Target, 8-oxo-dGTP diphosphatase from a Deltaproteobacteria bacterium: MTEKNEPKLVTAALICSNNKILITQRPPDKLFPLQWEFPGGKVEPSEDPEDCLIRELKEELDVDIEVVDPFITVNHRYPEFYISLMTFWCKIKGGKIRLLEHSDYKWVELEELTSYDFVEADAILIKKIIEKGIPEKLSARS

Starting minibinder, 63 residues: RPFDSEEEIEEFLLKRLLRFKKRGVSLEILKEYLELFIEHRGEDFDVEKIVEKVIKKLAESVN

The site on the target combined strand residues, including L9, V68 through T73, M86 and F88, with an acidic stretch from V43 to E50. The binder met it with two helices and the loop between them. All structures and outcomes here were computed, and none was measured in an experiment.

Round 1 made V25K in the binder's loop, where valine had rested against target D69 and P70. Against the target, the V25K form was predicted to perform far worse than the running best, then the starting design. No reliable complex emerged. Despite the acidic D69 nearby, this spot probably needed a compact, nonpolar side chain against the proline ring.

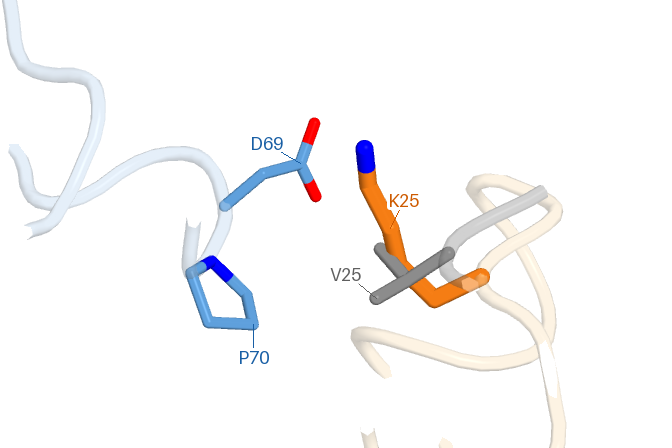
Binder edit V25K beside target D69 and P70, with the old side chain gray, the new one orange and target residues blue. Each close-up shows one of several predicted models, with close polar atoms joined by dashes; a bond that most other predictions lack is treated as absent in the text.

Round 2 tried F20I in helix 1, whose phenylalanine also lay on target D69 and P70. The modeling suggested that F20I greatly loosened binding relative to the running best. The binder could not be placed with confidence. Isoleucine is hydrophobic too, so the loss may have reflected the missing reach and flat face of the ring.

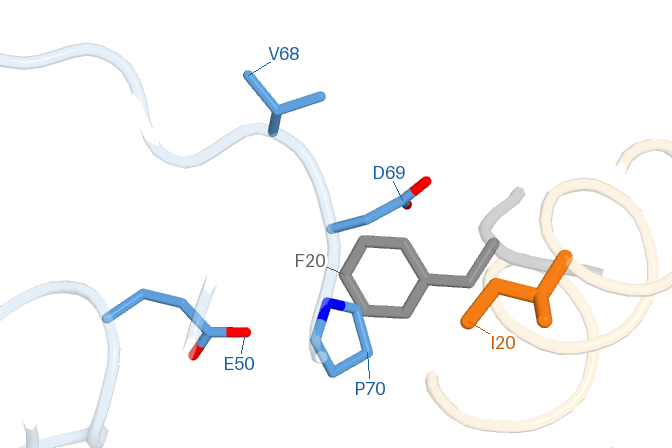
Binder edit F20I with target E50, V68, D69 and P70.

Round 3 introduced F37N in helix 2, replacing a ring that touched target D48 and P49. The binder bearing F37N was predicted to engage the target far less tightly than the running best did. Its position was uncertain. A small polar amide was probably a poor cover for P49.

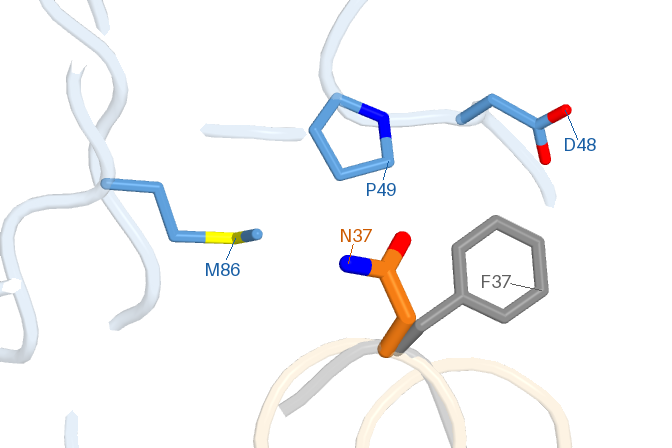
Binder edit F37N, overlaid on the earlier pose, with target D48, P49 and M86.

Round 4 made H40A. This helix 2 histidine had contacted target L9 and V43 and hydrogen-bonded to the backbone of E44 and E47. In the prediction, the H40A form performed far worse than the running best. No dependable pose was found. Histidine offers both a ring for packing and nitrogens for hydrogen bonding, and alanine presumably replaced neither.

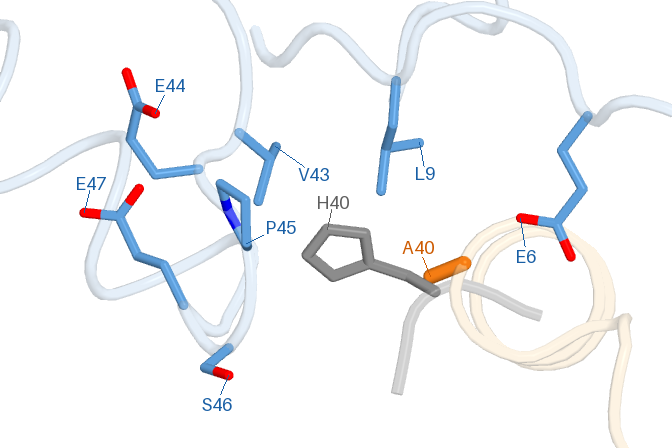
Binder edit H40A, overlaid on the earlier pose, with target L9 and V43 through E47.

Round 5 tested R41A in helix 2, where arginine had leaned on target S46 and formed a salt bridge with D48. The calculation suggested that R41A sharply loosened binding versus the running best. The arrangement of the complex was left in doubt. The edit removed charge and bulk together, so this round could not separate their roles.

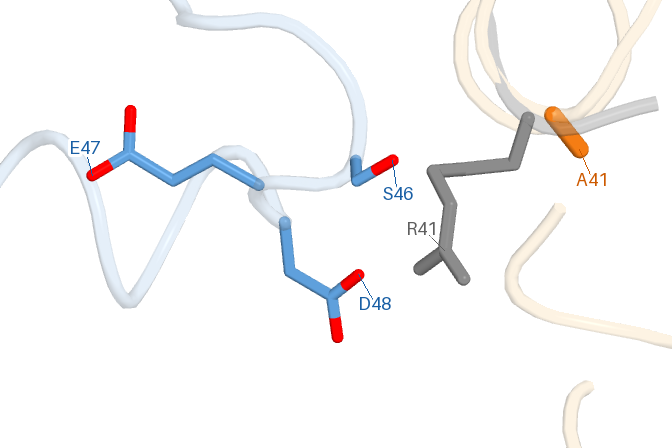
Binder edit R41A, overlaid on the earlier pose, with target S46, E47 and D48.

Round 6 returned to the ring over target D48 and P49 with F37V. The binder bearing F37V was expected to hold the target far less tightly than the running best did. Valine reached P49 but not D48. Binder E32 and H40 lost their hydrogen bonds to the backbone of target T73 and E47, respectively, and binder R41 no longer rested on target S46. Together with F37N, this suggested that the large ring helped seat the whole helix.

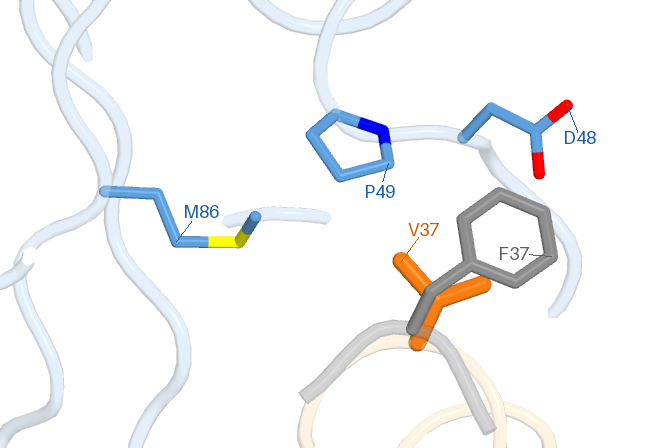
Binder edit F37V with target D48, P49 and M86.

Round 7 made F20M, again replacing the phenylalanine on target D69 and P70. The F20M form was computed to perform far worse than the running best. It gave no trustworthy pose. Neither a branched nor a flexible hydrophobic side chain had substituted here, which pointed to a need for an aromatic ring.

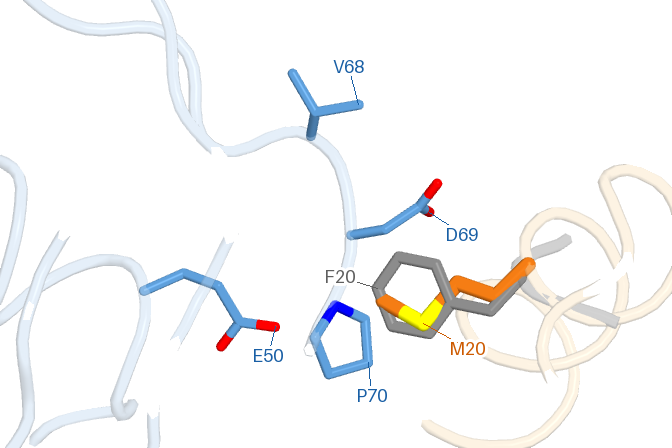
Binder edit F20M with target E50, V68, D69 and P70.

Round 8 tried R23K in helix 1. The arginine had formed a salt bridge with target D69 and a hydrogen bond to the backbone of V68. The modeling suggested that R23K left binding much looser than in the running best. Lysine's contacts could not be assigned reliably. Since the charge was retained, arginine's longer reach and broad hydrogen-bonding tip probably mattered.

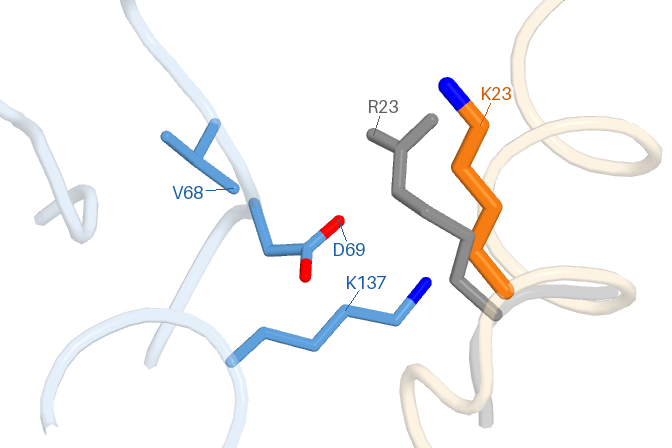
Binder edit R23K, overlaid on the earlier pose, with target V68, D69 and K137.

Round 9 made E43P at a binder loop position that had no persistent contact with the target. The binder bearing E43P was predicted to engage the target more tightly than the running best did. Proline made no lasting contact either, so contacts did not explain the gain. It may have stiffened the loop after helix 2, or removing a negative charge may have helped near an acidic surface. E43P was carried forward.

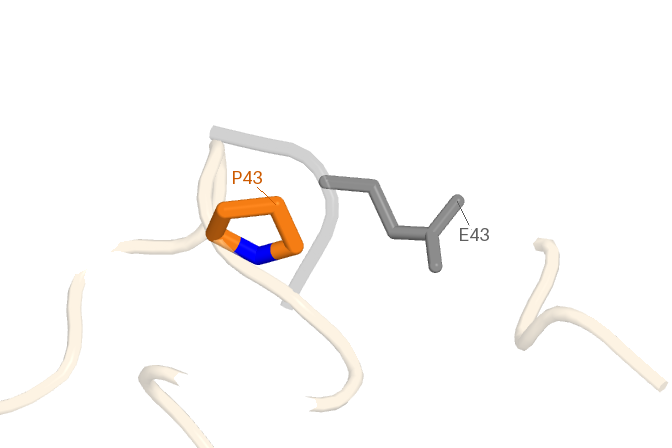
Binder edit E43P, with no target residue close enough to be drawn.

Round 10 added F20Y, putting a hydroxyl on the ring that lay against target D69 and P70. Against the target, the F20Y form was predicted to perform better than the running best. Tyrosine kept that packing and gained a hydrogen bond to target E50. Binder R16 also settled against target E50, and binder R23 against target D69. The likely advantage was a polar anchor added without giving up the ring. The running best now carried E43P and F20Y.

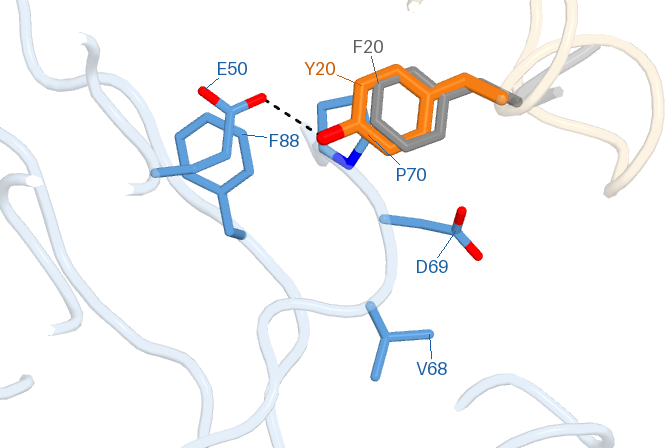
Binder edit F20Y with target E50, V68, D69, P70 and F88.

Round 11 tested R41F, replacing the arginine that touched target S46 and paired with D48. The modeled complex suggested that R41F left binding about unchanged versus the running best. Phenylalanine lay along target S46, E47 and D48. Binder Y33 shifted its packing from target E50 to P70, and binder R23 stopped packing against target D69. Read alongside R41A, this implied that a bulky side chain could make up for the lost salt bridge. The edit was not kept.

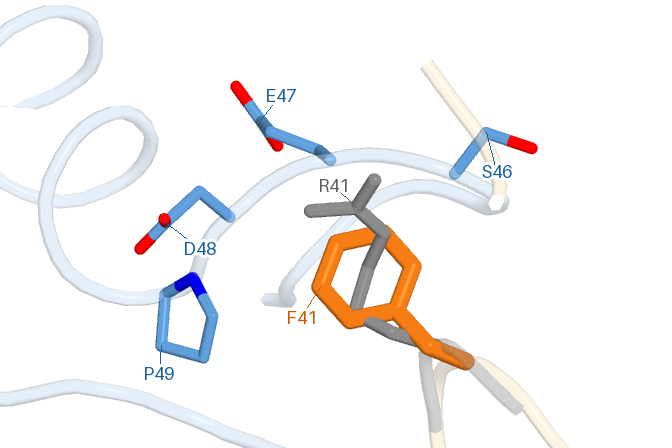
Binder edit R41F with target S46, E47, D48 and P49.

Round 12 made I29F in helix 2, where isoleucine had sat on target P70 and F71. The binder bearing I29F was predicted to engage the target far less tightly than the running best did. The ring kept those contacts and reached target I72, but binder Y20 came off target D69, and binder E32 and H40 lost their bonds to the backbone of target T73 and E47. The extra bulk probably shifted the helix.

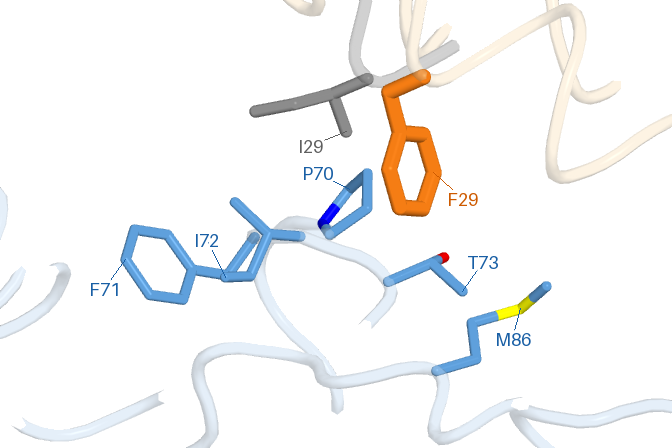
Binder edit I29F with target P70 through T73 and M86.

Round 13 introduced Y20E, replacing the tyrosine that bonded to target E50 and covered D69 and P70. The Y20E form was computed to perform far worse than the running best. No convincing complex resulted. Glutamate removed the ring and would have brought a negative charge near target E50 and D69, where repulsion was likely.

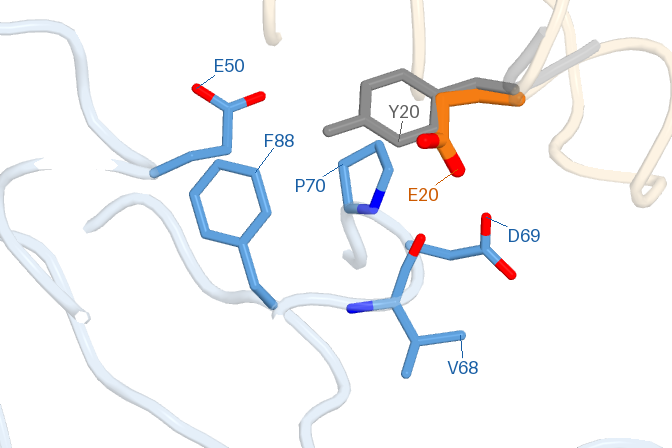
Binder edit Y20E, overlaid on the earlier pose, with target E50, D69 and P70.

Round 14 tried Y20R on the same tyrosine, the partner of target E50, D69 and P70. The modeling suggested that Y20R greatly loosened binding versus the running best. The binder's placement was unresolved. A charge complementary to the target's acids was apparently no substitute for an aromatic face against P70.

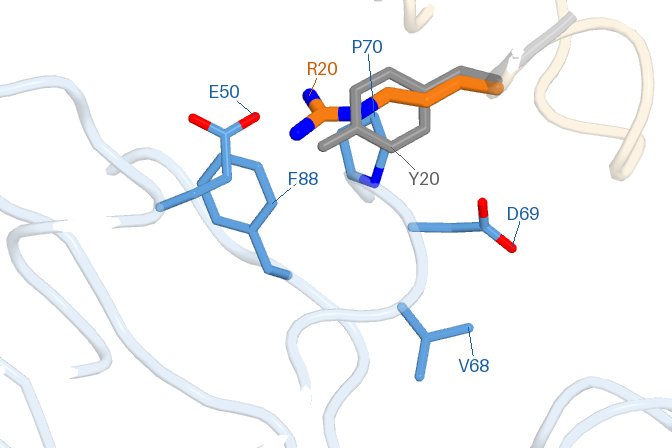
Binder edit Y20R, overlaid on the earlier pose, with target E50, D69 and P70.

Round 15 made R16K in helix 1, where arginine had formed salt bridges with target D48 and E50 and pressed against E50. The binder bearing R16K was predicted to engage the target about as tightly as the running best did. Lysine kept the salt bridges without the packing, suggesting that positive charge was the main contribution here. The running best retained R16.

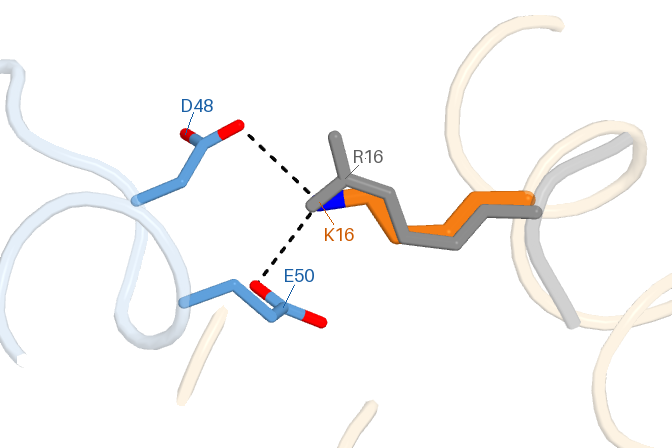
Binder edit R16K with target D48 and E50.

Round 16 tested E32Q in helix 2. The glutamate had touched target T73 and hydrogen-bonded to its backbone. In the prediction, the E32Q form performed on a par with the running best. Glutamine made the same contacts, probably because an amide oxygen can also accept a backbone hydrogen bond, making the charge dispensable. The edit was not carried forward.

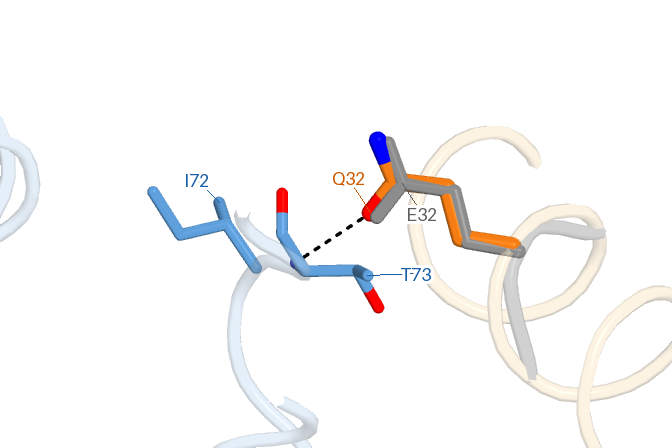
Binder edit E32Q with target I72 and T73.

Round 17 made R23L. In the running best, this arginine packed and paired with target D69 and bonded to the backbone of V68, while its own backbone bonded to target K137, a nearby like charge. The calculation suggested that R23L sharply loosened binding versus the running best. No pose could be trusted. Any relief of repulsion from K137 was probably outweighed by losing the polar links to V68 and D69.

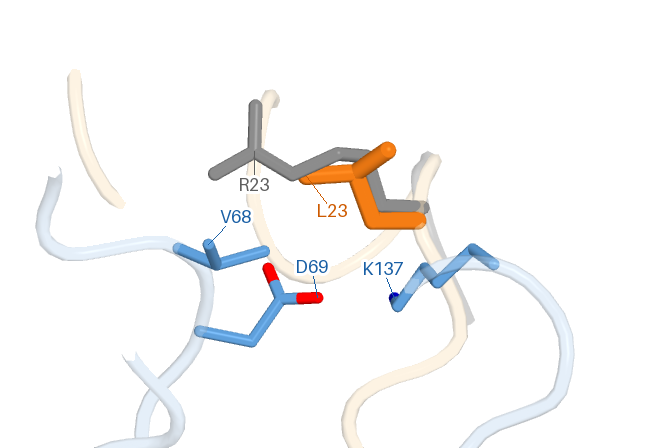
Binder edit R23L, overlaid on the earlier pose, with target V68, D69 and K137.

Round 18 tried I29R at the isoleucine resting on target P70 and F71. The binder bearing I29R was expected to hold the target far less tightly than the running best did. Arginine touched target I72 instead, while binder R23 and E32 lost their packing against target D69 and T73. As with I29F, a larger side chain seemed to fit badly, here with a charge added at a nonpolar patch.

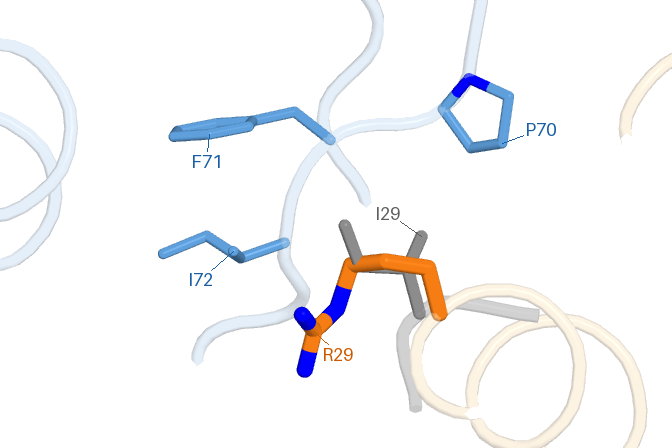
Binder edit I29R with target P70, F71 and I72.

Round 19 introduced R23Y at the arginine that linked to target V68, D69 and K137. The R23Y form was predicted to perform far worse than the running best. Its binding geometry remained uncertain. Tyrosine offered size and a hydroxyl but, like lysine and leucine, presumably could not reproduce arginine's joint hold on D69 and the V68 backbone.

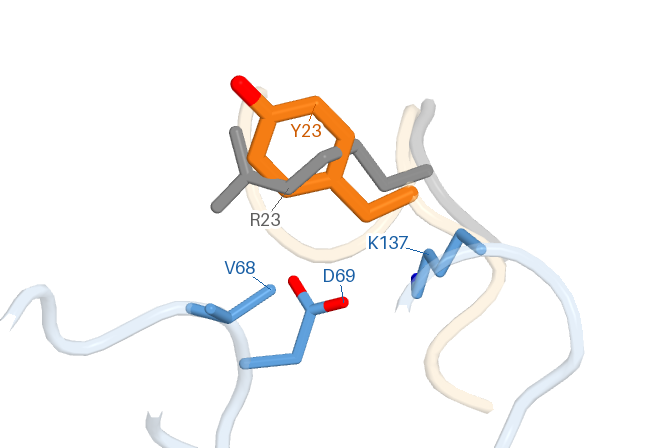
Binder edit R23Y, overlaid on the earlier pose, with target V68, D69 and K137.

The overall best carried F20Y and E43P. It had a confidently modeled interface and was predicted to bind far better than the starting design.

Final binder: RPFDSEEEIEEFLLKRLLRYKKRGVSLEILKEYLELFIEHRGPDFDVEKIVEKVIKKLAESVN

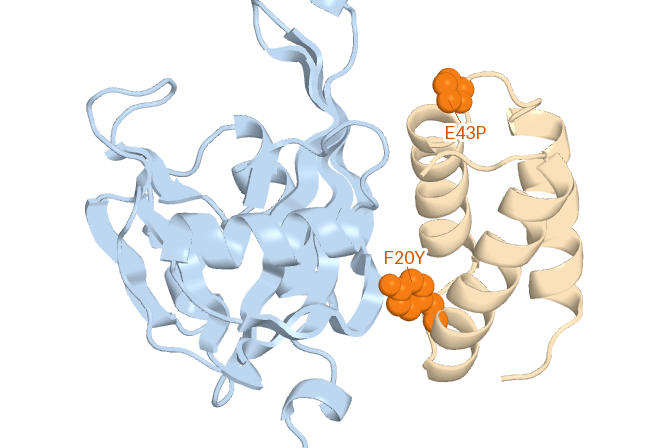
The whole final complex, with the target pale blue, the binder pale orange and the side chains from F20Y and E43P as orange spheres.

The predictions favored a binder that fitted closely around target P70, with compact nonpolar side chains at binder positions 25 and 29 and an aromatic ring at 20, preferably tyrosine to reach target E50. They also favored binder R23 against target V68 and D69, F37 over target D48 and P49, H40 along the target's loop backbone, and proline at binder position 43, outside the contact surface. Binder Y33 and L36 covered the patch around target M86 but were never varied.

There was more latitude at binder position 16 (arginine or lysine for charge), 32 (glutamate or glutamine for the hydrogen bond) and 41 (arginine or phenylalanine for bulk). The predictions argued against shrinking 37, 40 or 41, enlarging 29, placing charge at 20, 25 or 29, removing the ring at 20, and replacing R23, even with lysine.